Nanobody replacements at a helical site on an SLT domain protein

The target was a transglycosylase SLT domain-containing protein from Gemmatimonadota, possibly a single domain of it. The site was a mostly helical surface with an adjoining loop, and the binder was a nanobody (VHH). Nothing was tested in an assay, so all structures and effects on binding are model predictions.

Target sequence: MFCVICGQVPQQAAAQTPAPERSTGPLAKATAARENARRAERYDPMFKKYAKRYFGIGFDWRQFKAQAMAESNLDSTATSWVGARGLMQLMPSTFAAIQTVRPEFDRIDNPEWNIAAGIMHNRHLWKLWLPTVPDSERLRFMFGSYNAGEGNIARAHAAAIAKQLEPARWTSIEAIAPEVPRWRYRETLGYVRKIEANYTRIKAP

Starting nanobody: QVQLQESGGGLVQAGGSLRLSCAASGSGSKPYRMGWYRQAPGKQREFVAISLSGATFYAGSVKGRFTISRDNAKNTVYLQMNSLEPEDTAVYYCNVLTYDGEYWGQGTQVTVSA

The predicted pose of the binder on its target:
Amino acid sequence: MFCVICGQVPQQAAAQTPAPERSTGPLAKATAARENARRAERYDPMFKKYAKRYFGIGFDWRQFKAQAMAESNLDSTATSWVGARGLMQLMPSTFAAIQTVRPEFDRIDNPEWNIAAGIMHNRHLWKLWLPTVPDSERLRFMFGSYNAGEGNIARAHAAAIAKQLEPARWTSIEAIAPEVPRWRYRETLGYVRKIEANYTRIKAP
Amino acid sequence: QVQLQESGGGLVQAGGSLRLSCAASGSGSKPYRMGWYRQAPGKQREFVAISLSGATFYAGSVKGRFTISRDNAKNTVYLQMNSLEPEDTAVYYCNVLTYDGEYWGQGTQVTVSA
């Protein structure tokens, strides 16, 4: 019974984690940095393509890359505890709704279709807020709605009106968020801030 | 494809009321946002009212006079327009947003005489 140590200990004691010192020289650091940059840029062509398709040539595709960094850290295999999938952490129900108008999006786990569907969902959310939220605020409303569902953000907007706050400002949504029932607002507010931080970092030289 | 049938426009004297309705039919894409825009002669089209997830939103110029309502079972949106003013004279357009696109009605003329 106790021979688990004989069978298991070699694997656990085989913390033959690669020796880190092989990566310490100046040339090795530059090579690793180049490889990390290549991995971080792997999906850039897809973000560019579908940002142009759904938002137009002038929209900065790095907004969606920043979002994917917040959703999955650019891991195409990411799955959340609630079943969100892939680079853009799409719920299967959202992907299925998109498939009714884009039947060529055949698998949620395909990185290209995951990105395309996520950006198409963002276009839908962008248009939802177009009449009532100015351009300067609309990205935050879009990203908040992506995380929380548009219903929670719409209820927050209504609550801001009732409190005589400017409802089309994201700072008003942040202020009223604790008053919206059954909304995990700390996750949503943190998500929007994380996207903005990622975007700033991606744009830095 | 979504098809929109608008009704309820016409000529009314200032202070009067009209009720517009717009039924959406067609493909399985559900309407997420339904609403009304208007365009006066020589003006840009402007937002009037929308219904989104049970919340309602109004342009400042119509707040308190117009009421948007929605029957989700019929995919129909209504605009009750009270206390009409000559400045409300415009073509009123139904607008529906689904996943596959944004759809516009052909427009219905509302004319408010002094």

Numbering is sequential along each chain, without an antibody scheme. Initially, the binder's CDR3 lay against the target from Ala97 to Leu128, CDR1 met target His124, Lys127, Leu128 and Pro131, and CDR2 and the framework reached Trp129, Thr132 and His157. A script made each candidate from the parent, meaning the best design up to that point. All replacements are in the binder.

The first candidate combined p.Ala55Val in CDR2 with p.Tyr99His in CDR3, and predicted binding was reduced. Tyr99 had rested against target Ala97, Ile98, His121 and His124, hydrogen bonding to His121. The smaller histidine kept Ala97, reached Ile5 and made a backbone hydrogen bond to His124, but let go of Ile98 and His121. Val55 packed on target Ala154 and Arg155, and binder Glu102 gained a salt bridge to Lys127. Losing the tyrosine's contacts may have outweighed these additions, though neither replacement was isolated.

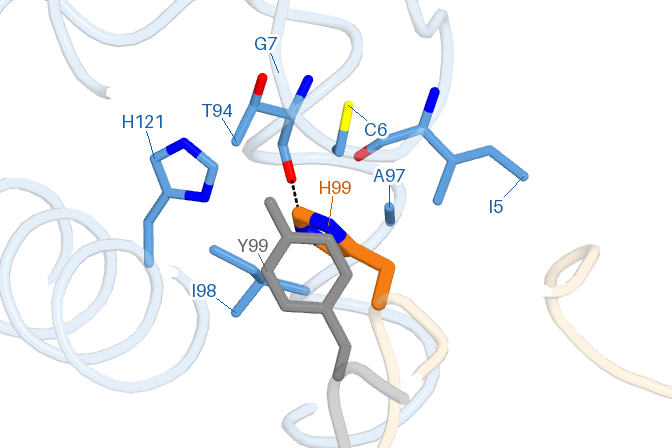
The p.Tyr99His replacement, with the old side chain gray, the new one orange, and target residues including Ile5, Ala97, Ile98 and His121 blue. Throughout, dashed lines are the polar contacts of just the one model drawn; some don't hold up in repeat predictions, and the text doesn't count them.

With p.Leu97Thr alone in CDR3, computed binding went down sharply. Leu97 had nestled against target His124, Lys127 and Leu128, whereas the threonine variant could not be placed reliably. A shorter, more polar side chain probably could not cover the greasy surface formed by the ring, lysine stem and leucine. The parent stayed.

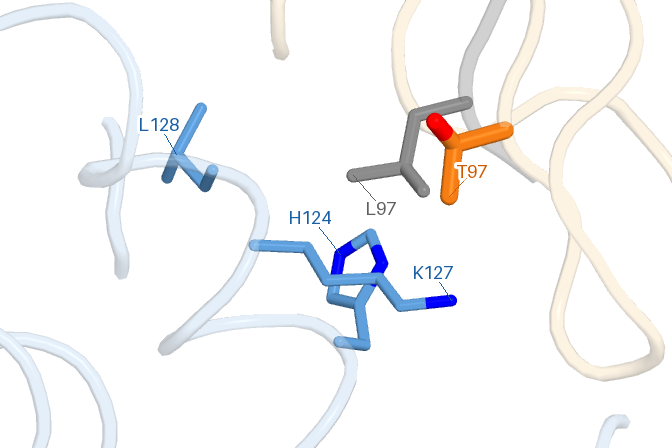
Close-up of p.Leu97Thr with target His124, Lys127 and Leu128.

Combining p.Ser29Glu and p.Arg33Val in CDR1 with p.Leu97His and p.Tyr99Leu gave a large predicted loss. Ser29 had only grazed the target, but Arg33 had hydrogen bonded to the backbone of target Lys127 and lain against Leu128 and Pro131. Valine cannot make that side-chain bond, and both main CDR3 contact residues changed too. No dependable complex emerged, so the blame could not be divided.

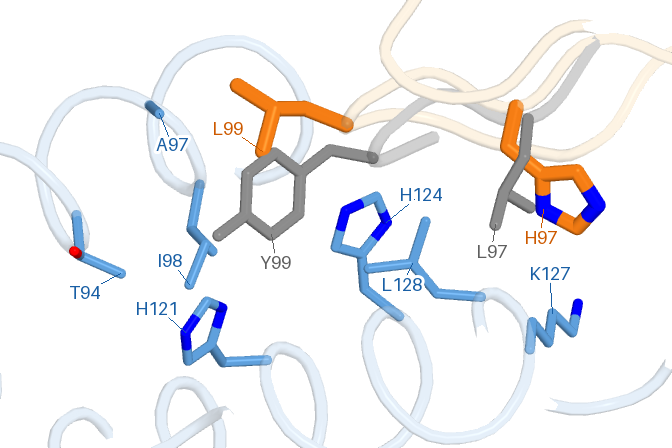
The p.Tyr99Leu and p.Leu97His replacements laid onto the parent's pose, near target Ile98, His121, His124 and Leu128.

A candidate carrying p.Ser29Leu, p.Tyr32His, p.Phe57Leu and p.Tyr99Lys ranked far worse. In the parent, Tyr32 touched target His124, and Phe57 in CDR2 spanned Trp129, Thr132 and His157. The candidate's position was uncertain. Shrinking those aromatic side chains while putting a flexible charge at 99 plausibly removed too much packing.

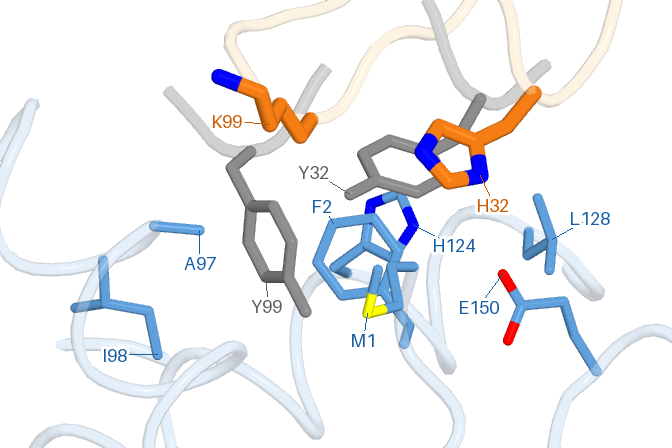
Close-up of p.Tyr99Lys and p.Tyr32His with target Ala97, Ile98, His124 and Glu150.

The single replacement p.Tyr32Asn improved predicted binding. Where tyrosine had simply leaned on target His124, asparagine hydrogen bonded to both His124 and Glu150 and packed against His124 and Leu128. Its compact amide, able to donate and accept hydrogen bonds, apparently suited this partly polar spot. This candidate became the parent.

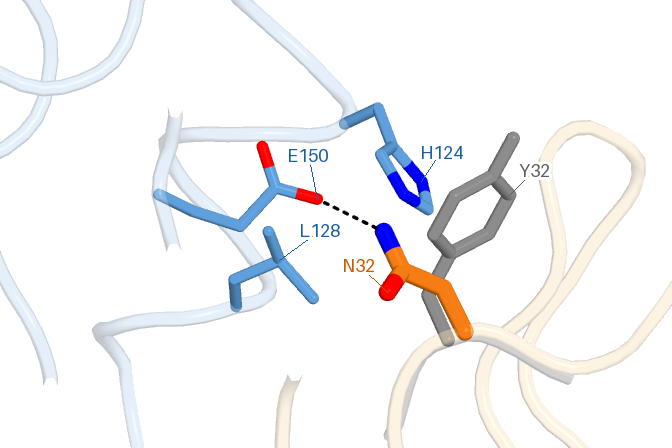
The p.Tyr32Asn replacement beside target His124, Leu128 and Glu150.

Next came p.Leu52Gly, p.Ser53Asp, p.Leu97Tyr and p.Asp100Thr, and computed binding fell steeply. Gly52 gave up the leucine's packing on target Leu128 and Trp129, Tyr97 retained only His124, and Asn32 lost its hydrogen bonds. Asp53 made a backbone hydrogen bond to target Glu150, though it also brought like charges close, while Thr100 kept the contact with Val101. Uncovering target Leu128 was a likely cost, but the effects were mixed together.

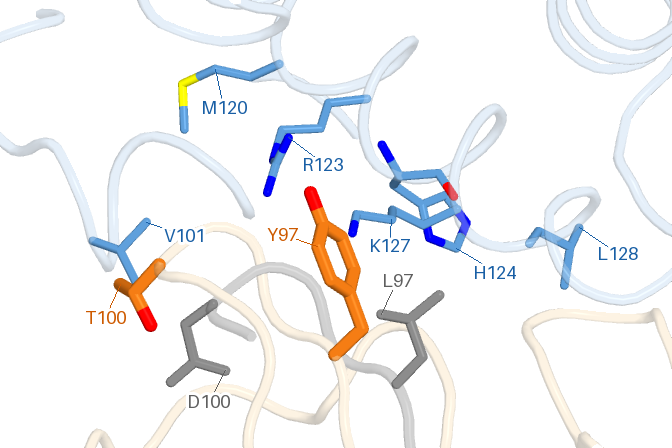
Close-up of p.Leu97Tyr and p.Asp100Thr with target Val101, His124, Lys127 and Leu128.

After p.Ala55Phe, predicted binding was essentially unchanged. The ring extended alanine's contact with target Ala154 to Arg155, while binder Arg33 lost a hydrogen bond the parent had made to the Leu128 backbone. The extra surface brought no net benefit, and Ala55 was retained.

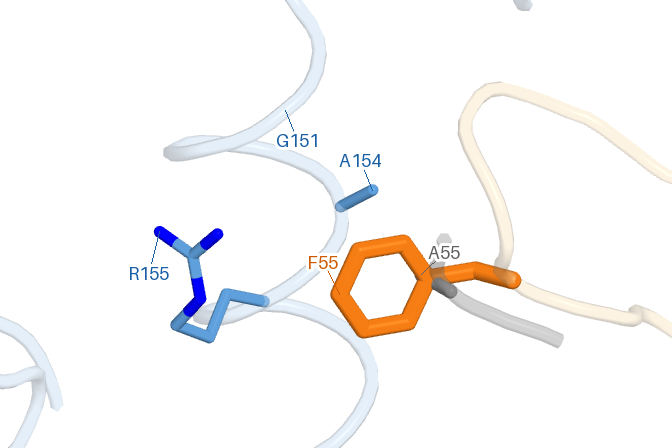
The p.Ala55Phe replacement near target Gly151, Ala154 and Arg155.

For p.Leu97Gly, the result was a large predicted loss. Without a side chain, position 97 had no lasting contact with target His124, Lys127 or Leu128. Binder Asn32 also came off Leu128, and Arg33 lost its hydrogen bonds to the backbone of Lys127 and Leu128. This suggested that the leucine both packed directly and helped hold CDR1 against the helix.

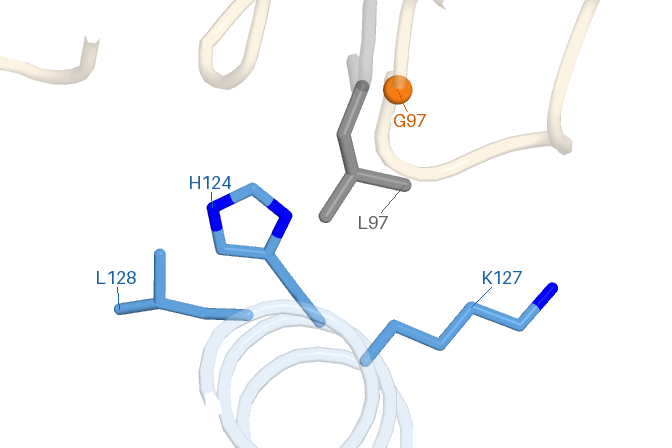
Close-up of p.Leu97Gly with target His124, Lys127 and Leu128.

The combination of p.Gly28Lys, p.Ser29Leu, p.Asn32Tyr and p.Asp100Ala ranked better, and all were carried into the new parent. The contacts did not explain why. Lys28, Leu29 and the restored Tyr32 made no persistent target contact, so the asparagine's hydrogen bonds were gone. Binder Leu52 picked up target Glu150, and Arg33 slipped off Pro131. Ala100 sat against target Val101 as aspartate had. Removing a charge beside that nonpolar residue might have helped, but this was not tested separately.

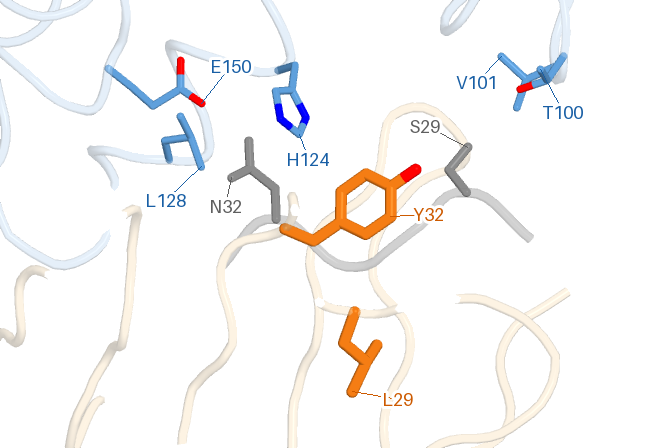
The p.Asn32Tyr and p.Ser29Leu replacements with target Thr100, Val101, His124 and Glu150.

Introducing p.Ala55Leu reduced predicted binding. Leucine reached target Arg155 as well as Ala154, while binder Leu52 lost its contact with Glu150. Since the larger phenylalanine had been neutral in an earlier parent, size alone did not account for the loss. Alanine stayed.

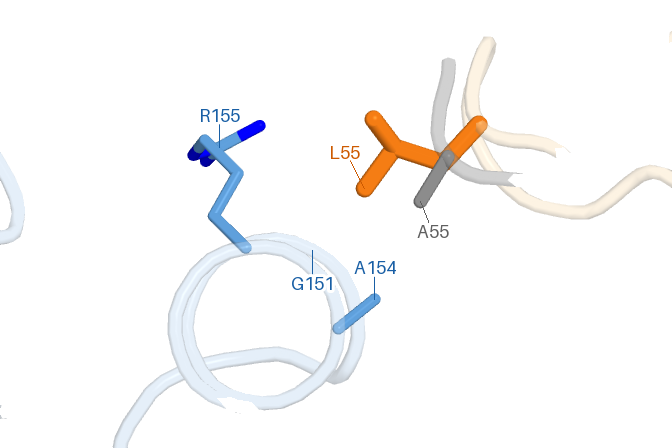
Close-up of p.Ala55Leu with target Gly151, Ala154 and Arg155.

Pairing p.Pro31Ile in CDR1 with p.Ser53Ala in CDR2 produced a predicted gain. Ser53 had only brushed target Glu150, Gly151 and Arg155, whereas alanine settled against Glu150 as binder Leu52 left it. Neither residue at 31 held a target contact, but binder Tyr32 returned to His124 and Arg33 to Pro131. A reshaped CDR1, a closer fit at 53, or both could have been responsible. Both replacements were kept in the new parent.

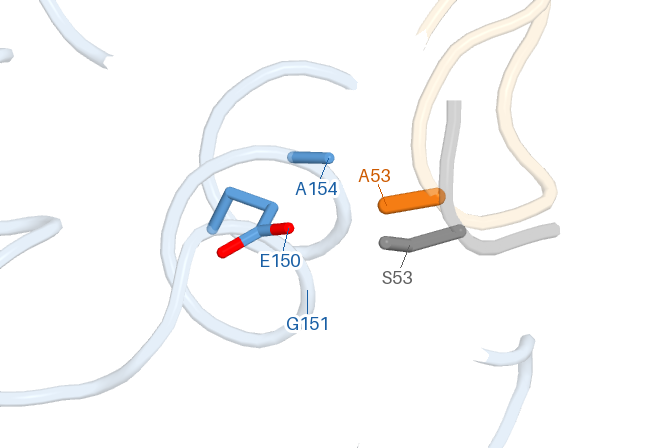
The p.Ser53Ala replacement beside target Glu150, Gly151 and Ala154.

With p.Arg33Tyr, p.Ile50Ala, p.Tyr99Ser and p.Gly101Gln, predicted binding was greatly reduced. Arg33 and Ile50 had both touched target Pro131, and Gly101 had just skimmed Lys127. Serine is too short to span target Ala97 to His124 as Tyr99 had. Several contacts were probably weakened at once, but the modelled arrangement was too uncertain to show which mattered.

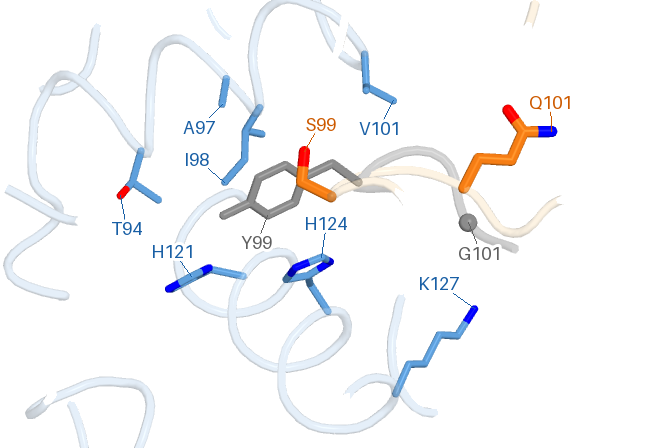
The p.Tyr99Ser and p.Gly101Gln replacements laid onto the parent's pose, near target Ala97, Ile98, His121 and Lys127.

On its own, p.Arg33Trp ranked much worse. Tryptophan still packed on target Leu128, but lost Pro131 and the hydrogen bond to the Lys127 backbone. Binder Ala53 also left Glu150, and a new backbone hydrogen bond from binder Thr98 to His124 did not compensate. Arginine's flexible stem and hydrogen-donating tip seemed to do a combined job that a rigid ring could not.

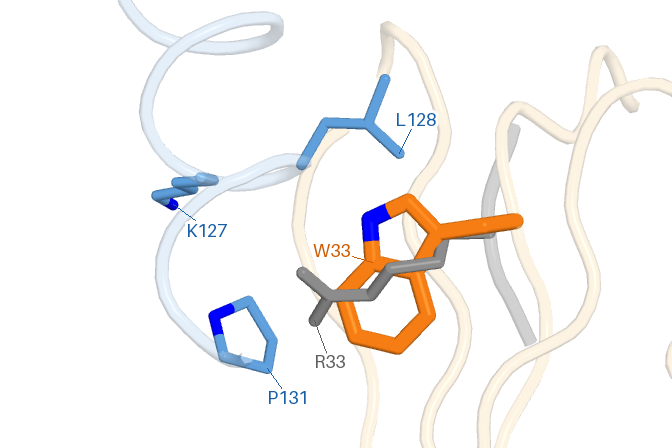
Close-up of p.Arg33Trp with target Lys127, Leu128 and Pro131.

Computed binding dropped heavily with p.Lys30Val, p.Phe57His, p.Leu97Trp and p.Tyr99Ile, and no trustworthy binding geometry was found. Lys30 had made no regular target contact. The other replacements put a more polar ring where phenylalanine had met target Trp129, added bulk where leucine had met Leu128, and removed the tyrosine that bonded to His121. Any of these could have contributed.

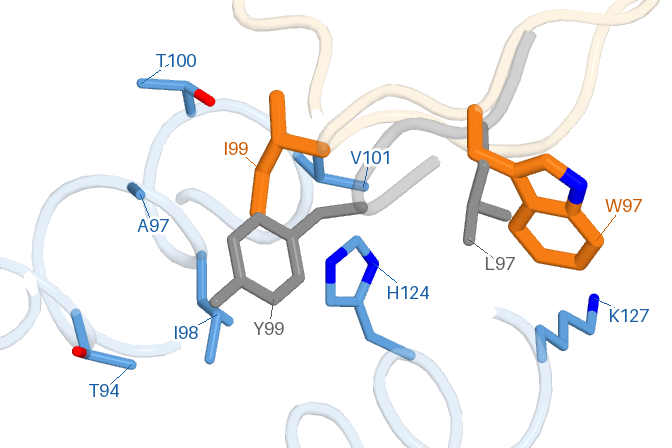
The p.Tyr99Ile and p.Leu97Trp replacements laid onto the parent's pose, near target Ala97, Ile98, His124 and Lys127.

The replacement p.Leu97Phe led to a predicted loss. Phenylalanine kept leucine's contacts with target His124, Lys127 and Leu128, but framework Phe47 lost Pro131 and Thr132, and binder Ala100 lost Val101. The ring presumably supplied suitable nonpolar surface while shifting the nanobody enough to loosen contacts on either side. Leucine was retained.

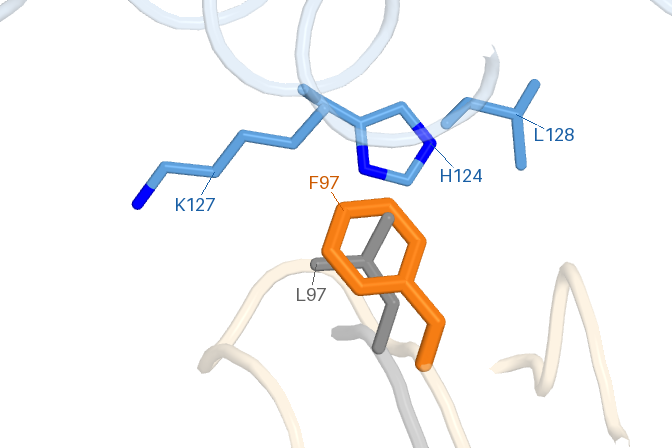
Close-up of p.Leu97Phe with target His124, Lys127 and Leu128.

The best design overall was therefore the parent formed by adding p.Pro31Ile and p.Ser53Ala to the retained p.Gly28Lys, p.Ser29Leu and p.Asp100Ala, with position 32 back at tyrosine. It ranked far better than the start, and its interface was predicted with confidence.

Final nanobody: QVQLQESGGGLVQAGGSLRLSCAASGSKLKIYRMGWYRQAPGKQREFVAISLAGATFYAGSVKGRFTISRDNAKNTVYLQMNSLEPEDTAVYYCNVLTYAGEYWGQGTQVTVSA

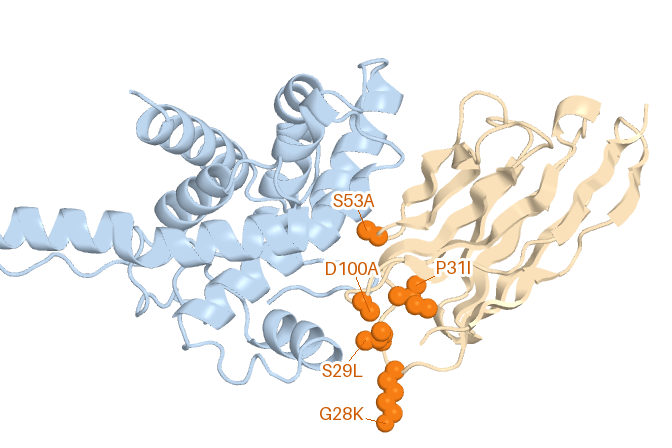
The whole final complex, with the target pale blue, the binder pale orange, and side chains that differ from the start as orange spheres.

For this target, the predictions favored a medium-sized aliphatic side chain at binder position 97, against target His124, Lys127 and Leu128. Leucine did best, phenylalanine cost something, and threonine or glycine cost much more. They also favored Arg33, bonding to the target's Lys127 backbone while lying across Leu128 and Pro131, over tryptophan. Tyr99, offering a ring to target Ala97, Ile98 and His124 and a hydrogen bond to His121, looked worth preserving, although it was only ever replaced in combinations. The same caveat applied to nonpolar Ile50, Leu52 and Phe57, which joined the untested Phe47 in covering target Leu128, Trp129, Pro131 and Thr132.

The computed gains came around that core. Binder position 32 accepted asparagine or tyrosine depending on its surroundings, and the best design had small, uncharged alanines at 53 and 100, facing target Glu150 and Val101, though neither was tested alone. The predictions argued against enlarging position 55, which never paid off, and against replacing several core contact residues at once.